Design review of a nanobody against Thermogladius riboflavin kinase

The target is riboflavin kinase from Thermogladius, possibly a single domain of it.

Target sequence: MIALTGRVVSGLGEGALYVDLYRVFFIKYLEIDPFPGTLNIEVDNPVYVSEVLGMINPVRIPPPRPGLGGVLAYPGLIHNLRVYVVRPEKTNHPPRIVEIVSERYLRGYLRLKDGDPVTVVLLA

Starting nanobody, numbered sequentially along the chain: QVQLQESGGGLVQAGGSLRLSCAASGITSSSYTLAWYRQTPGKQRERIAIILNSGDTFYVDSVKGRFTISRDDAKNTMYLQMNSLIPEDTAVYYCNLSIDREYYREEFWGRGTQVTVSS

Modelled complex:
Amino acid sequence: MIALTGRVVSGLGEGALYVDLYRVFFIKYLEIDPFPGTLNIEVDNPVYVSEVLGMINPVRIPPPRPGLGGVLAYPGLIHNLRVYVVRPEKTNHPPRIVEIVSERYLRGYLRLKDGDPVTVVLLA
Amino acid sequence: QVQLQESGGGLVQAGGSLRLSCAASGITSSSYTLAWYRQTPGKQRERIAIILNSGDTFYVDSVKGRFTISRDDAKNTMYLQMNSLIPEDTAVYYCNLSIDREYYREEFWGRGTQVTVSS
Repeated sequence: MIALTGRVVSGLGEGALYVDLYRVFFIKYLEIDPFPGTLNIEVDNPVYVSEVLGMINPVRIPPPRPGLGGVLAYPGLIHNLRVYVVRPEKTNHPPRIVEIVSERYLRGYLRLKDGDPVTVVLLA
Repeated sequence: QVQLQESGGGLVQAGGSLRLSCAASGITSSSYTLAWYRQTPGKQRERIAIILNSGDTFYVDSVKGRFTISRDDAKNTMYLQMNSLIPEDTAVYYCNLSIDREYYREEFWGRGTQVTVSS
């Protein structure tokens, strides 16, 4: 069992814009119609997170149009909810903030507040 | 209040065609997503086709090329054209309408219509 743990942090609302830009490809490649937004968690050990994600075979989402990058999507669970951890394909740095997409508004559905711990169980 | 009603189901021979309709009333948003789901007994409901406000459509592999989703917003009606039917398509078919609100996704469901494909 491979898992990531972090604490909920607030975004600046830009997650909704990015999810909307990729919506068509999230439907096509992940078979989810994502809620426009991300759950963002801050991790204590970004190097460990990069190593863990390196062991998972992600779904590779090509750029939906010129000027946008590819996305790596790692399937996971928060409790019993299917989620995807998403990262830019061309990133060179371990993530301090892990972005999570789902068909549900995770913050409201799970009643999460800033600072709350969240664990994502990654699926191989 | 949004209400959805499916029609057009029934018994059909393998290789045949059916056209499902979903009539919607009470829609209060100018932007909403429509989808068809199906369910066989003992299995989870599966989304098989989706159509966005833009007109973009997506299908699961098992129906791609055989099924076509469409929408007529002037009539508040969605359709599923089902061609080259096989016995594995036998299921209850549900229409679904969803509206993205600021902090939640609001979903509405029809009661379903039975489709039975005989060999």

All structures and outcomes here are computed predictions, and none has been measured in a lab.

The first variant, F58D + Y103Q, is predicted to bind more weakly than the starting design. The binder's Phe58, in CDR2, lies against Val24, Ile27 and Lys28 on a target helix, while its Tyr103, in CDR3, rests on the target's Tyr105. The variant yields no reliable pose. Swapping aromatic rings for smaller polar groups probably costs nonpolar contact, though the loss cannot be assigned to either change.

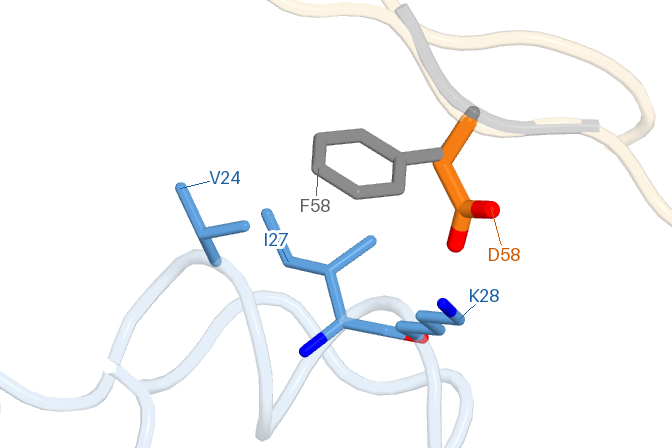
F58D laid onto the earlier pose by the target's Val24, Ile27 and Lys28, with the old side chain gray, the new one orange and target residues blue. Here and below, any dashes link polar atoms that lie close in one sampled model; a bond that most other predictions lack is treated as absent in the text.

With R101L + Y104G, predicted affinity is roughly maintained. Both CDR3 positions sit at the rim of the interface. Before and after, binder residue 101 only grazes the target's Phe35, and residue 104 grazes Phe35 and Tyr105. Such light contact fits the lack of effect, and the starting sequence remains the working design.

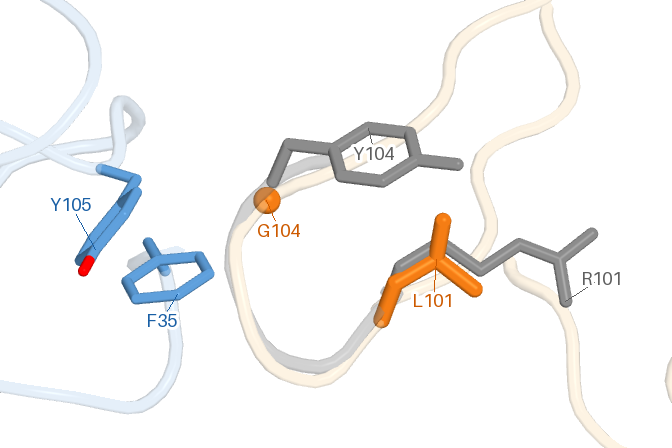
Y104G and R101L beside the target's Phe35 and Tyr105.

For modelled binding, F58Y + D100F is detrimental. One change adds a hydroxyl to the ring facing the target helix. The other puts a bulky hydrophobe in place of the binder's Asp100, a CDR3 residue that sits against the target's Pro36. Phenylalanine for aspartate is the more drastic substitution, but without a dependable pose its role is a guess.

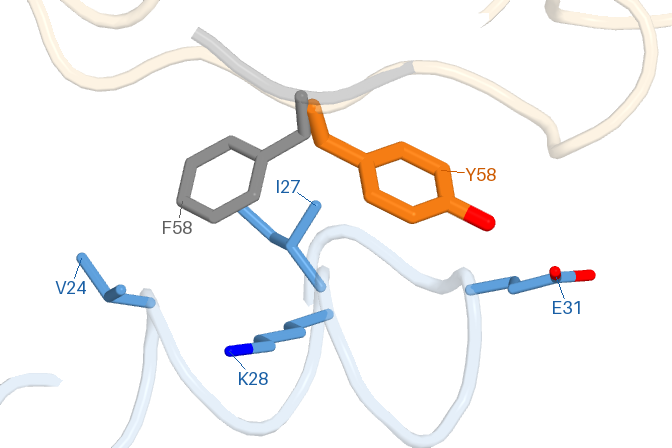
F58Y laid onto the earlier pose, with the target's Val24, Ile27, Lys28 and Glu31.

Carrying D56M + Y103M, the binder is expected to attach less firmly. Its Asp56, in CDR2, only brushes the target's Val24, and the pair removes that negative charge along with the ring that meets the target's Tyr105. The complex cannot be placed with confidence, so there is no sign that either flexible methionine finds a useful contact.

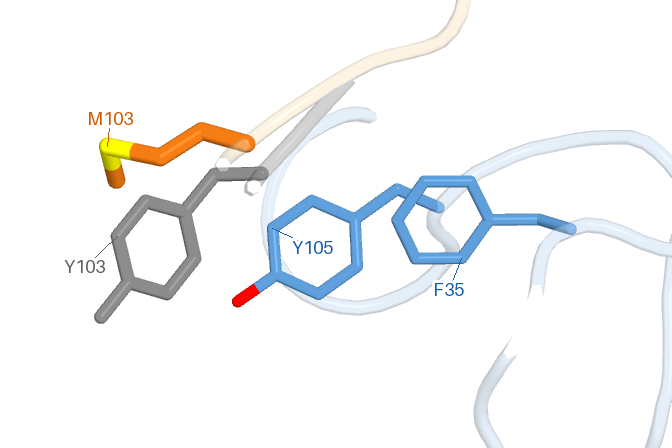
Y103M laid onto the earlier pose, near the target's Phe35 and Tyr105.

L52I + D100R leaves the predicted hold looser. The binder's Leu52, in CDR2, nestles against the target's Ile27, and isoleucine moves its branch closer to the backbone. Arginine at binder position 100 brings length and a positive charge to the region around the target's Pro36 and Arg23. Either could be unwelcome, and no trustworthy pose emerges to decide between them.

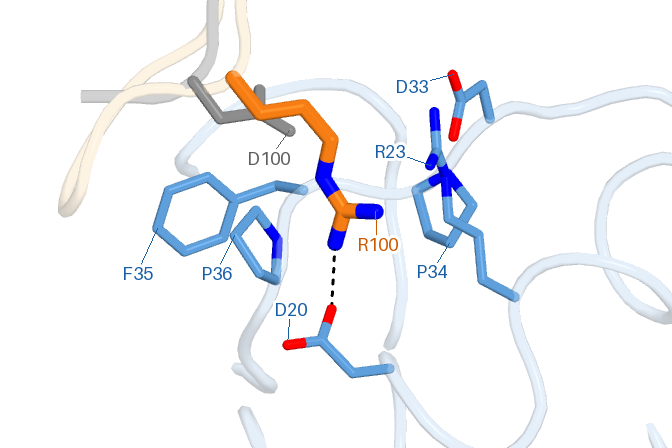
D100R with the target's Asp20, Arg23, Asp33, Pro34, Phe35 and Pro36.

Computed affinity following Y103L + R105Y turns out lower. The binder's Arg105, in CDR3, hydrogen-bonds to the backbone of the target's Asp33 and Pro34 and lies against Asp33 and Phe35, despite the like charge of Arg23 nearby. Tyrosine cannot reproduce arginine's spread of hydrogen-bond donors, which may matter here. However, the ring at binder position 103 is lost too, and the variant's pose is uncertain.

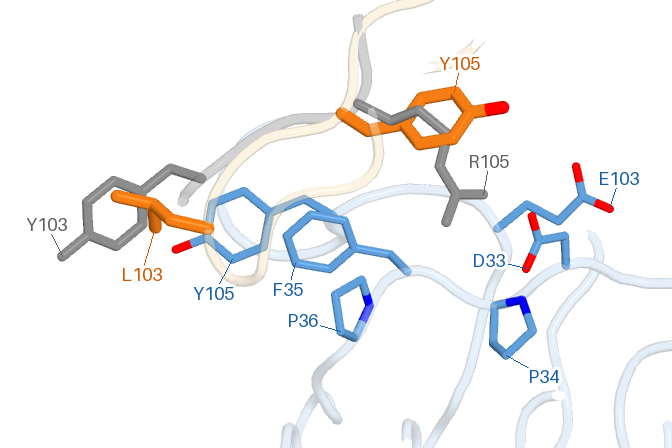
R105Y and Y103L laid onto the earlier pose, with the target's Asp33 to Pro36, Glu103 and Tyr105.

The D100S + R101G variant is predicted to bind more weakly than the working design. It gives up the binder's aspartate beside the target's Pro36 and the arginine that skims Phe35, and it does not settle into a credible pose. Every replacement of Asp100 so far has fared worse, which suggests the aspartate is useful, but each had a companion change. Here the glycine could also make CDR3 more flexible.

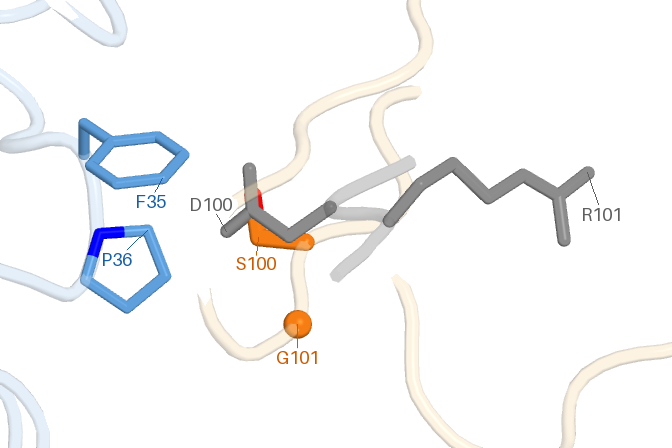
D100S and R101G near the target's Phe35 and Pro36.

With Y104S, predicted affinity improves, and this variant becomes the working design. The binder's Tyr104 makes only glancing contact with the target's Phe35 and Tyr105, and serine keeps a light touch on Phe35. The contacts do not explain the gain. Nor is shedding the ring a sufficient account, since glycine here, paired with R101L, brought no benefit.

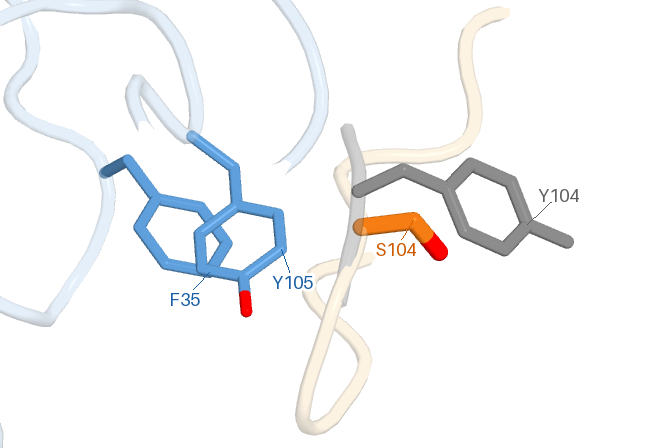
Y104S beside the target's Phe35 and Tyr105.

For computed binding, Y59H + Y103H is beneficial, and both changes are carried forward. Binder position 59, in CDR2, has no lasting contact with the target in either form. The binder's His103 still lies against the target's Tyr105 and now hydrogen-bonds to it as well. Histidine keeps a flat aromatic ring, which glutamine, methionine and leucine lacked, and offers ring nitrogens as polar partners. That is a plausible source of the gain, though Y59H may contribute indirectly.

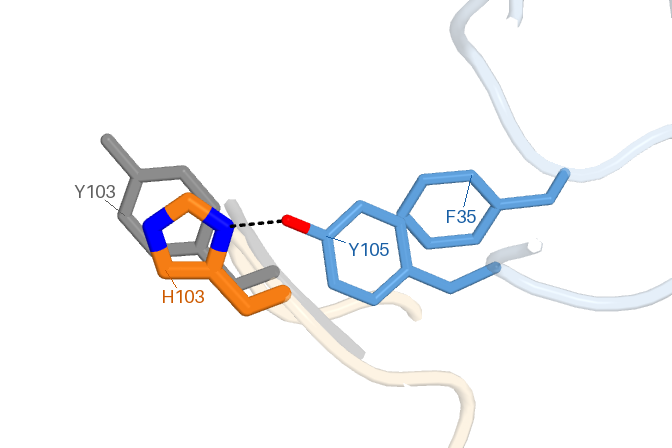
Y103H with the target's Phe35 and Tyr105.

Carrying S54D + S98R, the binder is expected to attach more firmly, and the working design takes on both changes. Neither original serine engages the target consistently, and the new Asp54 in CDR2 does not either. The binder's Arg98, in CDR3, reaches the target's Asp33 and Glu103 and forms salt bridges, while its Arg105 stops packing against Asp33. A positive charge suits these acidic loop residues and probably helps, although it is not tested alone.

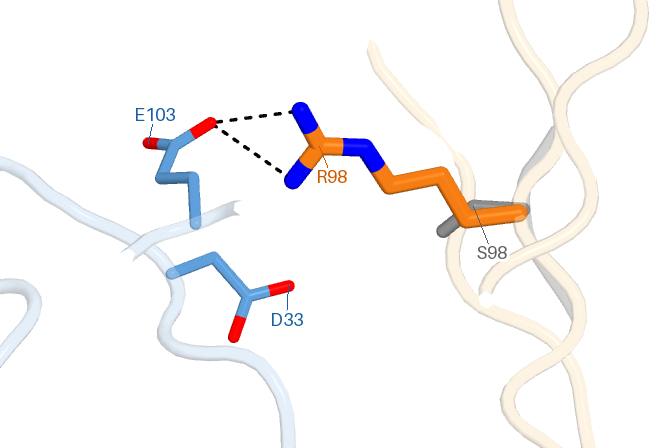
S98R with the target's Asp33 and Glu103.

S104G leaves the predicted hold about as it was. Serine and glycine at this binder position both just skim the target's Phe35 and Tyr105, so the serine hydroxyl appears to add little. The working design keeps Ser104.

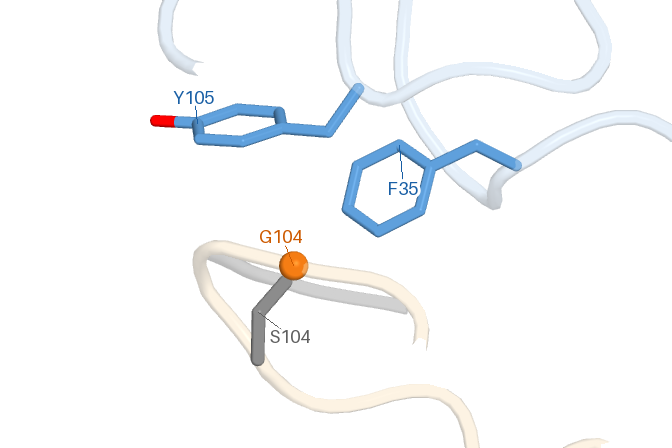
S104G beside the target's Phe35 and Tyr105.

Modelled affinity following R98T + S104R turns out higher, and this becomes the working design. The binder's Thr98 gives up the salt bridges to the target's Asp33 and Glu103 and rests against Arg23 instead. The binder's new Arg104 only brushes the target's Asp20.

The pose also shifts. The binder's framework Gln44 now meets the target's Tyr109, its Ile50 meets Ile27, and its Asp54, previously idle, forms a salt bridge with Lys28. In exchange, the binder's Phe58, Asp100 and His103 stop packing against the target's Val24, Pro36 and Tyr105, respectively. The gain seems to come from this reseating as a whole, and neither change can claim it alone.

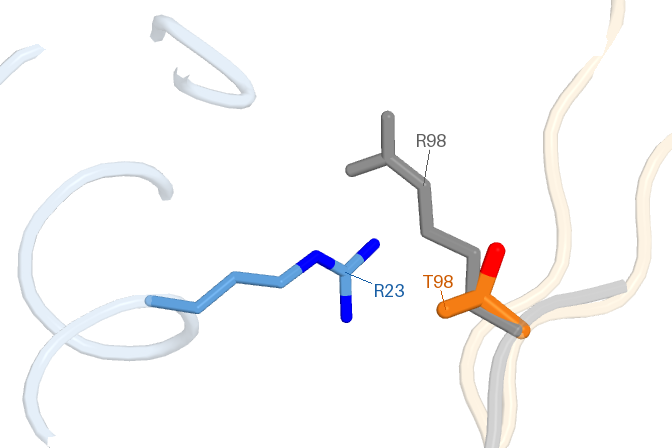
R98T by the target's Arg23, with the old binder laid onto the new pose.

The F58Y variant is predicted to bind about as strongly as the working design. Tyrosine covers the target's Ile27, Lys28 and Glu31 just as phenylalanine does, and the binder's Arg105 picks up some packing against the target's Asp20. The hydroxyl is tolerated without evident benefit, so Phe58 stays. This casts more suspicion on D100F in the earlier pairing, though that involved a different pose.

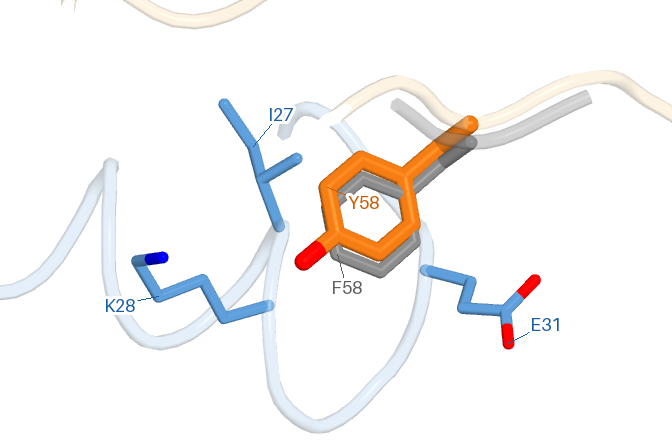
F58Y against the target's Ile27, Lys28 and Glu31.

With F58E, predicted affinity worsens sharply. The glutamate lies against the target's Val24, Ile27 and Lys28 in a displaced pose. The binder's Asp54 and Asp56 lose their salt bridges to Lys28, and its Gln44 leaves the target's Tyr109. New packing of the binder's Leu52, Asp56 and Asp100 on the target's Arg23, Val24 and Pro36, respectively, does not compensate.

Because this change stands alone, it shows that position 58 matters. A ring can cover the target's Ile27 and the aliphatic stem of Lys28, whereas a carboxylate is probably ill suited to that surface and to Glu31 nearby. The earlier result with F58D agrees.

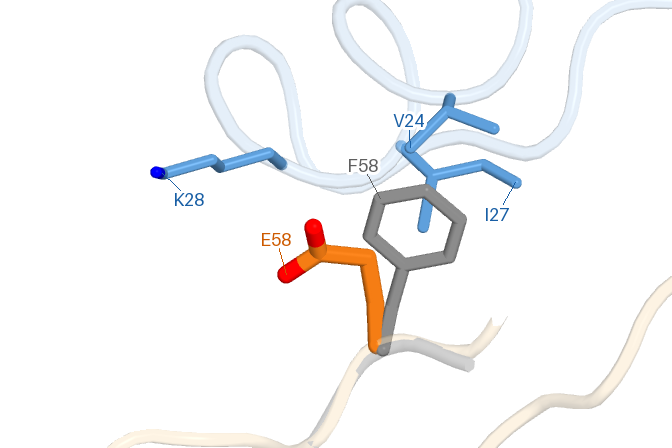
F58E by the target's Val24, Ile27 and Lys28, with the old binder laid onto the new pose.

For predicted binding, L52I + D54G is detrimental. The binder's Leu52 lies against the target's Ile27 and Lys28, whereas isoleucine contacts Arg23 and Ile27, and Gly54 has no side chain to pair with Lys28. The pose moves, and the binder's Asp56 also loses Lys28, its Ile50 leaves Ile27 and its Gln44 leaves Tyr109. Older packing on the target's Val24, Pro36 and Tyr105 returns. Losing the acidic grip on Lys28 is a likely cause, but L52I has now appeared in two weaker variants and may share the blame.

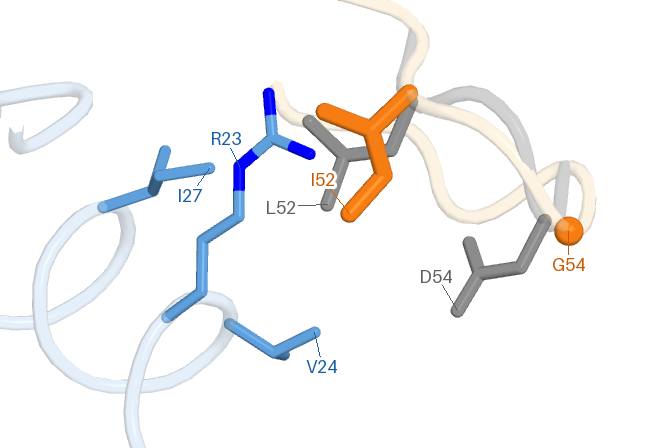
L52I and D54G by the target's Arg23, Val24 and Ile27, with the old binder laid onto the new pose.

The best design overall carries S54D + Y59H + S98T + Y103H + Y104R. It is predicted to bind far better than the start, with a confidently modelled interface.

Final sequence: QVQLQESGGGLVQAGGSLRLSCAASGITSSSYTLAWYRQTPGKQRERIAIILNDGDTFHVDSVKGRFTISRDDAKNTMYLQMNSLIPEDTAVYYCNLTIDREHRREEFWGRGTQVTVSS

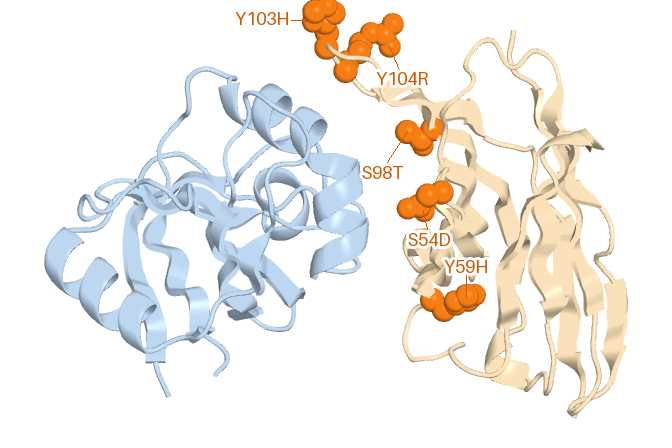
The whole final complex, with the target pale blue, the binder pale orange and side chains that differ from the start as orange spheres.

The predictions favor a binder that covers the target's helix at Ile27 and Lys28 with nonpolar side chains and meets the surrounding charges with their opposites. In CDR2, that means an aromatic ring at 58, either phenylalanine or tyrosine, supported by Ile50 and Leu52, with Asp54 and Asp56 pairing with the target's Lys28.

The target's Arg23 is the other focus, taking a hydrogen bond from the binder's Thr33, packing from Thr98 and a salt bridge from Asp100. The binder's Arg105 pairs with the target's Asp20 and Asp33 and hydrogen-bonds to the Pro34 backbone. The framework contributes too, although it was never varied: Arg47 pairs with the target's Glu103, Lys64 with Glu31, and Gln44 meets the target's Arg104 and Tyr109.

The predictions argue most clearly against an acidic residue at binder position 58. They also discourage replacing Leu52, Asp54, Asp56, Asp100 or Arg105, or putting a nonaromatic residue at 103, though that evidence comes from paired changes. Binder position 104 accepts very different side chains and looks the safest place to explore, provided the whole pose is checked after each change.